The target, the bacterial Holliday junction resolvase RecU: MQRTHRPTSNKKDPMKQYQGAVSRAQGKHFEEYIDLSLRYYEQRGEAVVEKTPEPMRPTKDLGNGKFIAYYEKAAQPDYKGTLKGGRAVVFEAKYTHSAQMEQSRVTREQAARLDDHLAAGAMCFVVAGFGNGDVFRIPWEVWRDMKTHFGHKYATPEELEDYKVPLGRNGVLLLLD

The starting design, a 78-residue minibinder: ESAFDRKQGLRPLSREQLGLLAQLVQQYGSKDPEFADAFAAYIKADRAVRRRPDDPALKERFREAVARILRVMERLTQ

The two are predicted to dock like this:
């Protein structure tokens, strides 16, 4: 049997220039999408989880008690909060355009903080986003022992299939289910 | 509405509006620059008021960001 088939649309319009600008923004929205999804959990009373502020570090002394200061990138985990019932949640969010996510994307300092929170009983993980839109929640124990689990110090979407974050019917990331 | 939102007198996006926003992020996130800018502004304003909840200027920026993203969402669903 033949399948029904609509003619291909021949739309050539100014959207081409527009499309280029939009494509470059894709990775920019990863953490914003996480924040949006976390707000949905909060609205349902299921969790309160927020992006941590970046700490500031003085880098230039101007004298008289004034400083120029810059944010430190790696002083605390990206996100911290509490699940309904009281369990702490701590995680890092990492995005890549590459076909694989390198273990080193979580710095030694971030890893040390995740180790401390895990030892204290927190639910700890890494949320990894790829350019195709797939999102994975990788237990911190799996991420830190990546070579044991996957045979190398990176992970591919195929290797991470069991950790894939589903979407809710409304498109929210179900990253805390 | 979260306890934070009630305590601060904020008018955040409803649960239904957050769901629609998530759908539009999936559909348009990098493909519509007005949406991308409004979405980024909304998240930035949300983070800012959470860090300094008593700042009237940040509360006003949040209200403006919510109004802006709602207008863009309405355009995209017409």
């Amino acid at each position: 049997m033949q399948r029904t088939h609509r003619p291909t649309s021949n739309k050539k319009d100014p959207m081409k220039q527009y499309q280029g600008a939009v494509s470059r923004a894709q990775g920019k929205h990863f953490e914003e999408y996480i924040d949006l999804s976390l707000r949905y959990y909060e609205q349902r009373g299921e969790a309160v989880v927020e992006k941590t502020p970046e700490p500031m570090r003085p880098t230039k002394d101007l004298g008289n008690g004034k400083f120029i200061a810059y944010y430190e990138k790696a002083a605390q985990p990206d996100y911290k909060g509490t699940l309904k019932g009281g369990r702490a949640v701590v995680f890092e969010a990492k995005y890549t355009h590459s076909a694989q996510m390198e273990q080193s994307r979580v710095t030694r300092e971030q890893a040390a903080r995740l180790d401390d929170h895990l030892a204290a009983g927190a639910m700890c993980f890494v949320v990894a986003g790829f350019g195709n839109g797939d999102v994975f929640r990788i237990p911190w124990e799996v991420w830190r022992d990546m070579k044991t689990h996957f045979g190398h110090k990176y992970a591919t979407p195929e290797e991470l299939e069991d950790y894939k974050v589903p979407l809710g019917r409304n498109g929210v990331l179900l990253l805390l289910d | 509405e979260s306890a934070f939102d009630r305590k601060q007198g904020l008018r955040p996006l409803s649960r239904e509006q957050l769901g629609l926003l998530a759908q539009l992020v999936q559909q348009y996130g990098s493909k519509d620059p007005e949406f991308a800018d409004a979405f980024a502004a909304y998240i930035k304003a949300d983070r800012a008021v959470r860090r300094r909840p008593d700042d009237p200027a940040l509360k006003e920026r949040f209200r403006e960001a919510v109004a802006r993203i709602l207008r863009v969402m309405e355009r995209l669903t017409q």

The site centred on a helical face of RecU, with hydrophobic Tyr33, Leu36 and Tyr40 beside charged Glu31, Glu32, Asp35, Arg39 and Glu42. The binder's helix 2 lay along the hydrophobic side and reached a target loop at Asn170 to Val172, while its helix 3 faced the charges. All structures and binding outcomes here were predicted by computer, not measured.

## Variant 1: position 19

The first mutation was glycine 19 to alanine in the binder's helix 2, where the glycine only grazed the target's Asn170. The variant ranked lower than the start, which remained the working design. The new methyl group did rest against Asn170, but it may have crowded a place where helix and loop needed to approach closely.

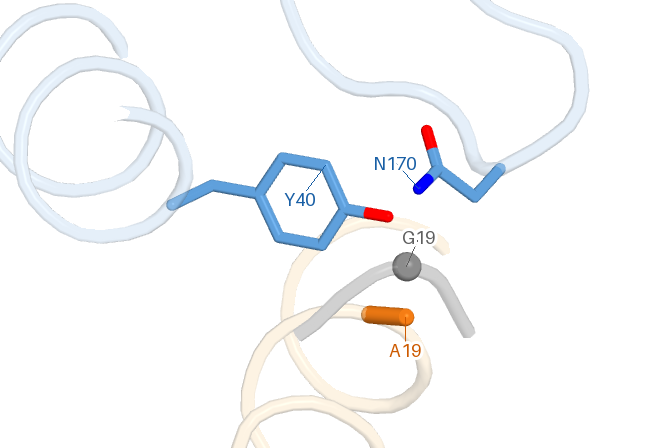
Glycine 19 to alanine, with the old residue in gray, the new one in orange, and the target's Tyr40 and Asn170 in blue. Here and below, any dashes link polar atoms that lie close in one sampled model; the discussion ignores those that don't recur across predictions.

## Variant 2: position 15

Arginine 15 to valine replaced a helix 2 residue that lay against the target's Tyr40 and Arg44 and hydrogen-bonded to the backbone of its Gln43. This was predicted to strengthen binding, and it entered the working design. Val15 gave up the hydrogen bond but packed against all three residues. A compact, neutral side chain probably suited this patch better than a positive charge beside Arg44.

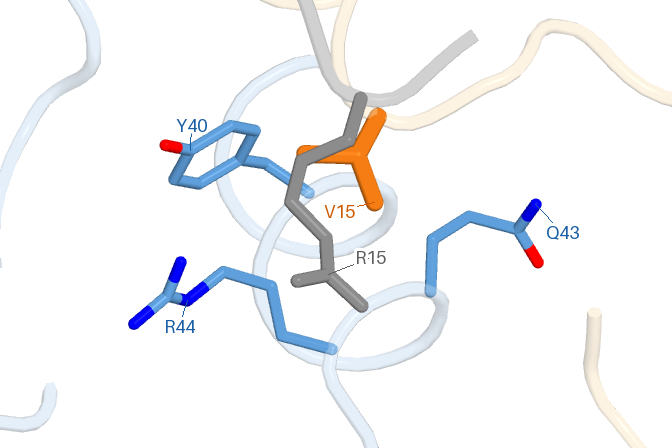
Arginine 15 to valine, with the target's Tyr40, Gln43 and Arg44.

## Variant 3: position 25

Further along helix 2, valine 25 to glutamate changed a residue that rested on the target's Tyr33. The modelled interaction got weaker, and valine stayed. Glu25 still touched Tyr33, and the binder's Gln26 gained a contact with the target's Gly171. The likely cost was partly shielding a carboxylate from water without giving it a charged partner.

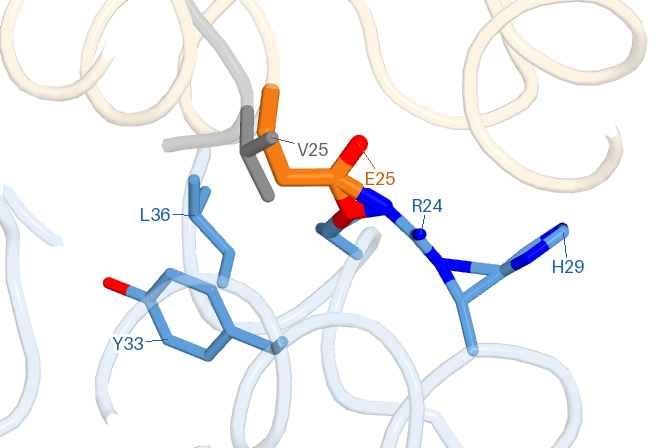
Valine 25 to glutamate, near the target's Arg24, His29, Tyr33 and Leu36.

## Variant 4: positions 25 and 47

Here valine 25 to glutamate, again facing the target's Tyr33, was paired with arginine 47 to glutamate in helix 3. Arg47 had formed salt bridges with the target's Glu31 and Asp35 and leaned on its Lys51. The pair ranked far below the working design and was dropped.

Glu25 stayed on Tyr33 and Glu47 paired with Lys51, but the binder shifted and its Arg50 lost a salt bridge to the target's Glu50. Since Glu25 alone had cost less, the charge reversal probably added to the damage by placing an acid among acids.

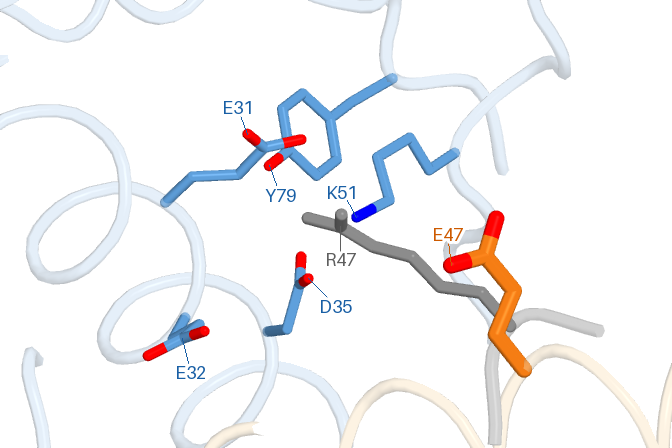
Arginine 47 to glutamate, with the target's Glu31, Glu32, Asp35, Lys51 and Tyr79.

## Variant 5: position 46

Aspartate 46 to asparagine altered the helix 3 residue that formed a salt bridge with the target's Arg39. The mutation was computed to be highly unfavorable and was not kept. Asn46 made only slight contact with Arg39. Because the two side chains are nearly the same size and shape, the result pointed to the negative charge as the property that mattered.

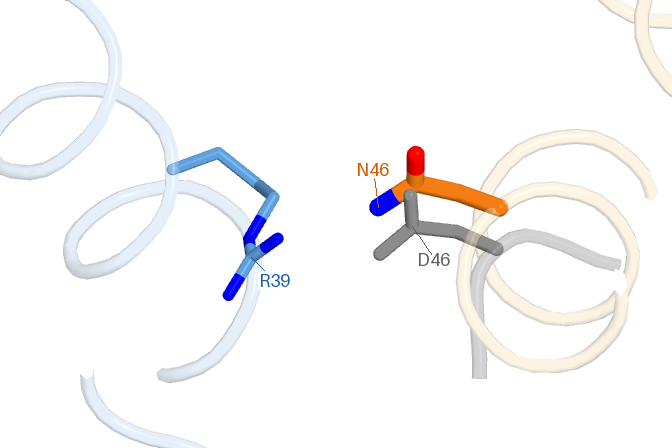
Aspartate 46 to asparagine, beside the target's Arg39.

## Variant 6: position 26

In helix 2, glutamine 26 to arginine replaced a hydrogen-bonding partner of the target's Tyr33. Predicted binding hardly changed, so glutamine stayed. Arg26 stretched across the target's Tyr33, Leu167 and Gly171. Elsewhere, the binder's Asp5 gained a salt bridge to the target's Arg39, while the binder's Arg47 lost its bridge to the target's Glu31. These gains and losses may have cancelled.

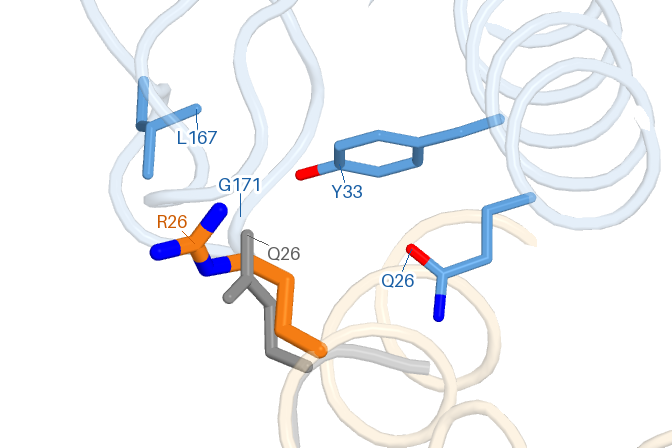
Glutamine 26 to arginine, with the target's Tyr33, Leu167, Gly171 and its own Gln26.

## Variant 7: position 14

Serine 14 to tyrosine fell in the loop just before helix 2, where the serine merely brushed the target's Gln43. It was predicted to weaken binding greatly and was discarded. Tyr14 found no lasting partner on the target. Gln43 gained a hydrogen bond from the binder's Asp5 but lost the one from the backbone of the binder's Leu13. Serine often caps the start of a helix, so its role here may have been to hold the neighbouring backbone in place.

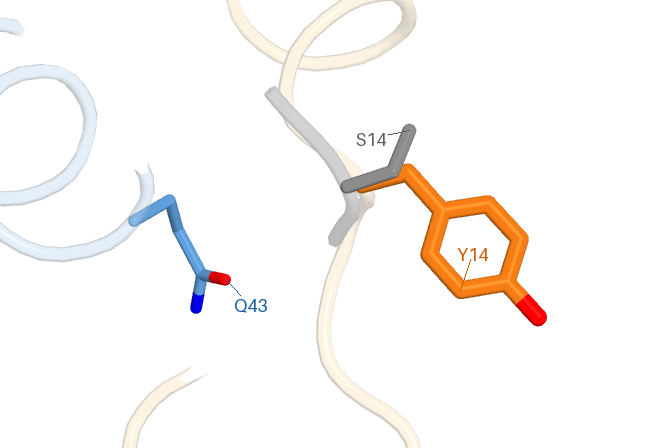
Serine 14 to tyrosine, near the target's Gln43.

## Variant 8: positions 13 and 21

This variant combined leucine 13 to isoleucine in the same loop with leucine 21 to glycine in helix 2. Leu13 had made the backbone hydrogen bond to the target's Gln43, and Leu21 had lain against the target's Leu36. The variant ranked far lower, and neither mutation was retained.

The binder could not be placed reliably, which left no contacts to interpret. Glycine would remove hydrophobic packing and loosen the helix, and the branched isoleucine might distort the loop, but their effects could not be separated.

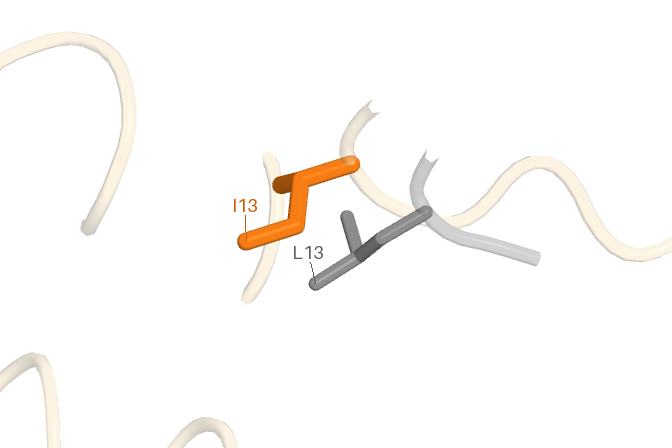
Leucine 13 to isoleucine, with no target residue near enough to be drawn.

## Variant 9: positions 18 and 39

Leucine 18 to aspartate in helix 2 came with phenylalanine 39 to leucine in helix 3. Leu18 had nestled among the target's Leu36, Arg39, Tyr40 and Gln43, while Phe39 had covered the target's Glu32 and Leu36. Together the mutations were predicted to be very harmful, and both were left behind. No dependable bound arrangement emerged. A charge in a largely hydrophobic seat was a plausible cause, although losing the aromatic ring may also have contributed.

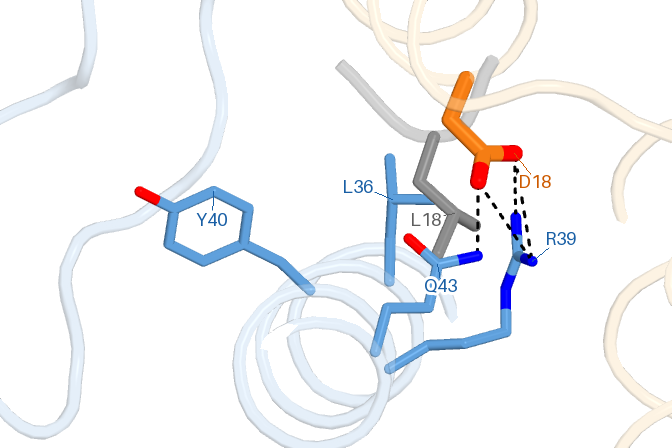
Leucine 18 to aspartate, among the target's Leu36, Arg39, Tyr40 and Gln43.

## Variant 10: position 29

Glycine 29 to isoleucine added a side chain to the loop after helix 2, where the glycine had scarcely reached the target's Ala25. The modelled interaction got much stronger, and Ile29 joined Val15 in the working design. The isoleucine packed against the target's His29. It probably extended the interface by covering a surface that glycine had left open.

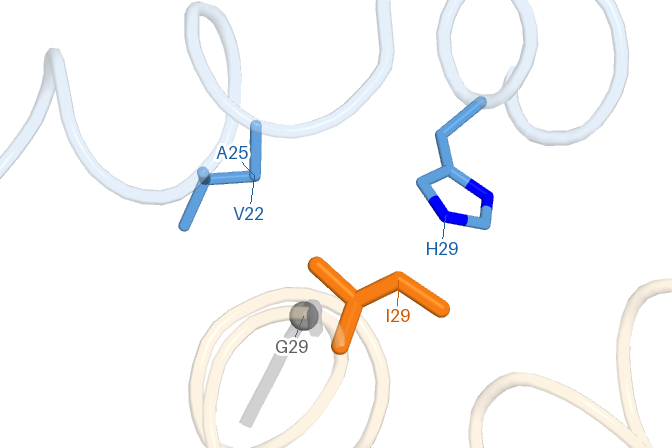
Glycine 29 to isoleucine, with the target's Val22, Ala25 and His29.

## Variant 11: position 18

Leucine 18 to tryptophan enlarged the helix 2 residue seated among the target's Leu36, Arg39, Tyr40 and Gln43. It ranked far below the working design, so leucine remained. The binder's position on the target became uncertain. The indole was probably too bulky for the space, suggesting that this position needed the size of leucine as well as its hydrophobicity.

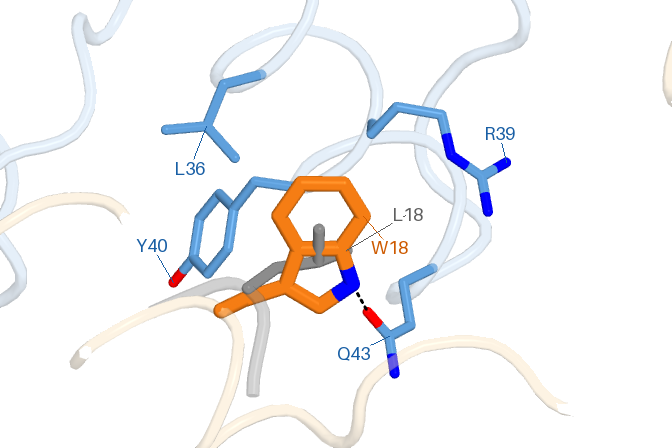
Leucine 18 to tryptophan, with the target's Leu36, Arg39, Tyr40 and Gln43.

## Variant 12: positions 14 and 43

Serine 14 to aspartate was combined with isoleucine 43 to glutamate. The loop serine had lightly touched the target's Gln43, and Ile43 in helix 3 had lain across the target's Glu32 and Asp35. The combination was computed to be strongly unfavorable and was set aside.

Asp14 had no stable target contact, and Glu43 hydrogen-bonded to the target's His29. The binder also lost packing from its Ser2 to the target's Glu42 and from its Val15 to the target's Arg44. Repulsion between Glu43 and the target's acids was a likely factor, but position 14 had already proved sensitive, so either mutation could have been responsible.

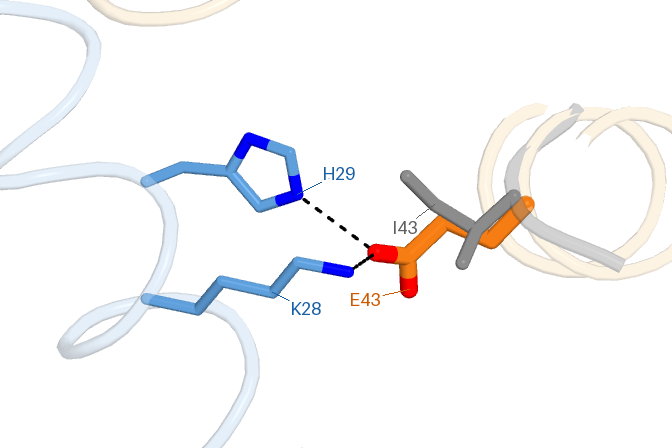
Isoleucine 43 to glutamate, with the old binder laid onto the new pose, near the target's Lys28 and His29.

## Variant 13: position 21

Leucine 21 to valine shortened the helix 2 side chain that met the target's Leu36. The mutation was predicted to be harmless but no help, and leucine was kept. Val21 still reached Leu36, and the binder's Ile43 now touched it too. A smaller hydrophobic residue apparently sufficed to keep that surface covered.

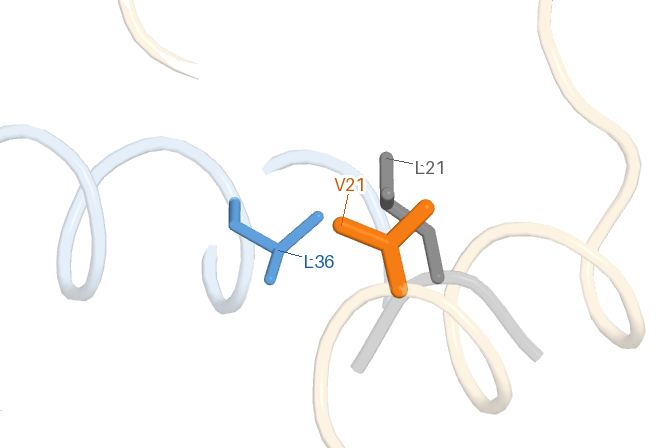
Leucine 21 to valine, beside the target's Leu36.

## Variant 14: positions 22 and 69

Alanine 22 to glycine in helix 2 accompanied isoleucine 69 to leucine in helix 4. Ala22 had fitted against the target's Gly171 and Val172, whereas Ile69 had no consistent target contact. The pair was predicted to weaken binding and was not carried forward.

Gly22 only skimmed the target's Leu36 and its Asn170 to Val172 loop, Leu69 stayed off the interface, and the binder's Pro12 gained a contact with the target's Gln43. The missing methyl group was the simplest explanation, though an effect of Leu69 on the binder's fold could not be excluded.

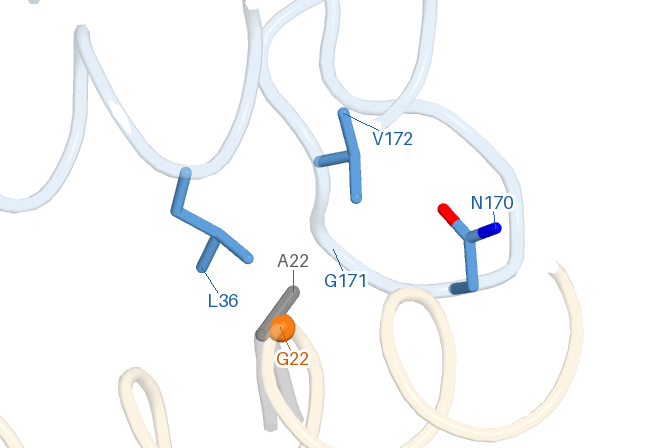
Alanine 22 to glycine, with the target's Leu36, Asn170, Gly171 and Val172.

## Variant 15: positions 13 and 40

Leucine 13 to phenylalanine was made together with alanine 40 to serine. The loop leucine had bonded through its backbone to the target's Gln43, and Ala40 in helix 3 had just reached the target's Glu32. The variant ranked higher and became the working design.

Phe13 preserved the backbone bond, and Ser40 hydrogen-bonded to Glu32. The binder's Arg11 now packed and formed a salt bridge with the target's Glu42, which lost both its contact with the binder's Ser2 and its close approach to the like-charged Asp5. The binder's Leu18 also came off the target's Leu36. The new hydrogen bond and the better charge pairing could both have helped, so neither mutation could take sole credit.

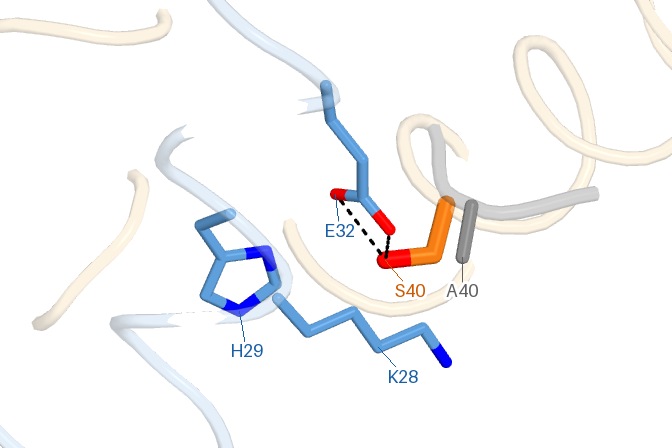
Alanine 40 to serine, with the target's Lys28, His29 and Glu32.

## Variant 16: position 51

Arginine 51 to valine changed a helix 3 residue that leaned on the target's Pro53. The modelled interaction was about as strong as before, and arginine stayed. Val51 made the same contact, which suggested that this position offered simple packing and had little need for a charge.

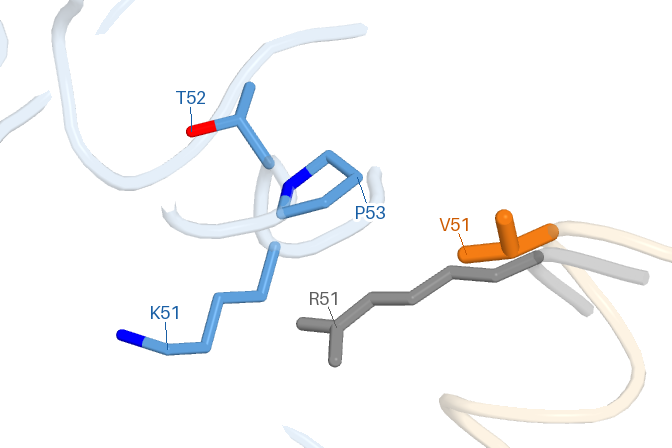
Arginine 51 to valine, near the target's Lys51, Thr52 and Pro53.

## Variant 17: position 13

Phenylalanine 13 to threonine altered the loop residue whose backbone bonded to the target's Gln43. The mutation was computed to be unfavorable, so phenylalanine was retained.

Thr13 kept that bond, but the binder's Arg11 lost its packing and salt bridge with the target's Glu42. The binder's Ser2 returned to Glu42, and its Ile43 met the target's Leu36. With Ser40 unchanged, the side chain at 13 evidently mattered, perhaps by shaping the loop that presented Arg11. This did not establish how phenylalanine alone compared with leucine.

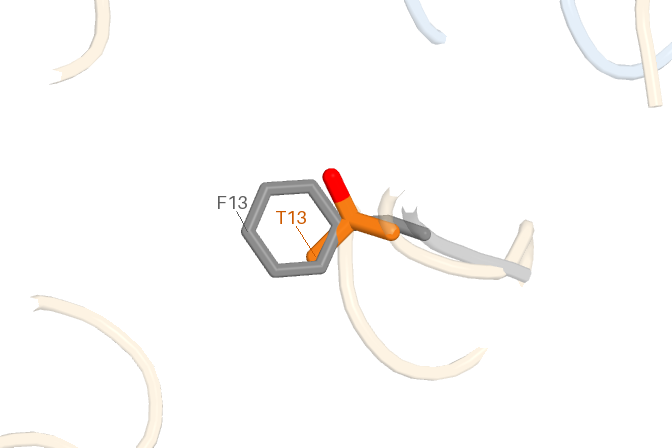
Phenylalanine 13 to threonine, with no target residue close enough to be shown.

## Variant 18: position 26

Glutamine 26 to leucine replaced the helix 2 amide that hydrogen-bonded to the target's Tyr33. The variant ranked about level with the working design and was not adopted. Leu26 packed against the target's Tyr18, Val22, Tyr33 and Gly171. As with arginine at this position, broader packing seemed only to make up for the lost hydrogen bond.

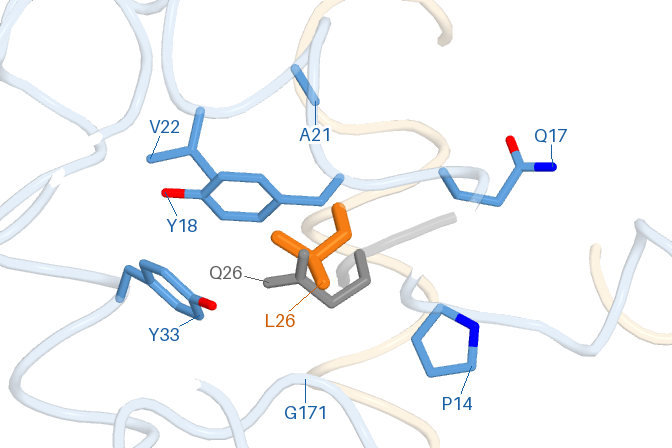
Glutamine 26 to leucine, with target residues including Tyr18, Val22, Tyr33 and Gly171.

## The final design and what RecU favored

The best design came from variant 15 and ranked far higher than the start, with a confidently predicted interface. It carried leucine 13 to phenylalanine, arginine 15 to valine, glycine 29 to isoleucine and alanine 40 to serine.

Its sequence: ESAFDRKQGLRPFSVEQLGLLAQLVQQYISKDPEFADAFSAYIKADRAVRRRPDDPALKERFREAVARILRVMERLTQ

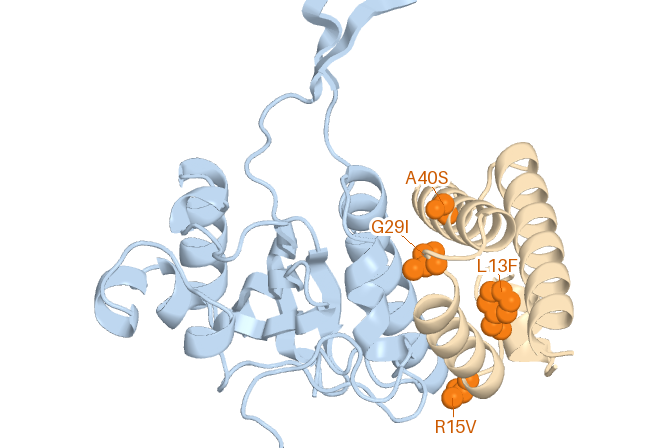
The whole final complex, with the target in pale blue, the binder in pale orange and the side chains that differ from the start as orange spheres.

Along the target's hydrophobic strip and adjoining loop, the predictions favored closely fitted nonpolar binder residues: valine at 15, leucine at 18, leucine or valine at 21 and probably alanine at 22, with glycine left at 19. They disfavored tryptophan at 18 and glutamate at 25. The largest predicted gain came from isoleucine at 29, against the target's His29.

On the charged side, they favored complementary partners in the binder's helix 3: an acid at 46 for the target's Arg39 and, most likely, a base at 47 for its Glu31 and Asp35. The best design also kept binder Phe39 and Ile43 for packing and Arg50 for salt bridges to the target's Glu42 and Glu50, and it offered Ser40 to the target's Glu32. Variants that put an acid at binder position 43 or 47 fared badly, though each carried a second mutation.

In the binder's loop before helix 2, the predictions favored serine at 14 and phenylalanine over threonine at 13, probably to keep the loop positioned against the target's Glu42 and Gln43. Binder positions 26 and 51 tolerated the substitutions tried and appeared to leave the most freedom.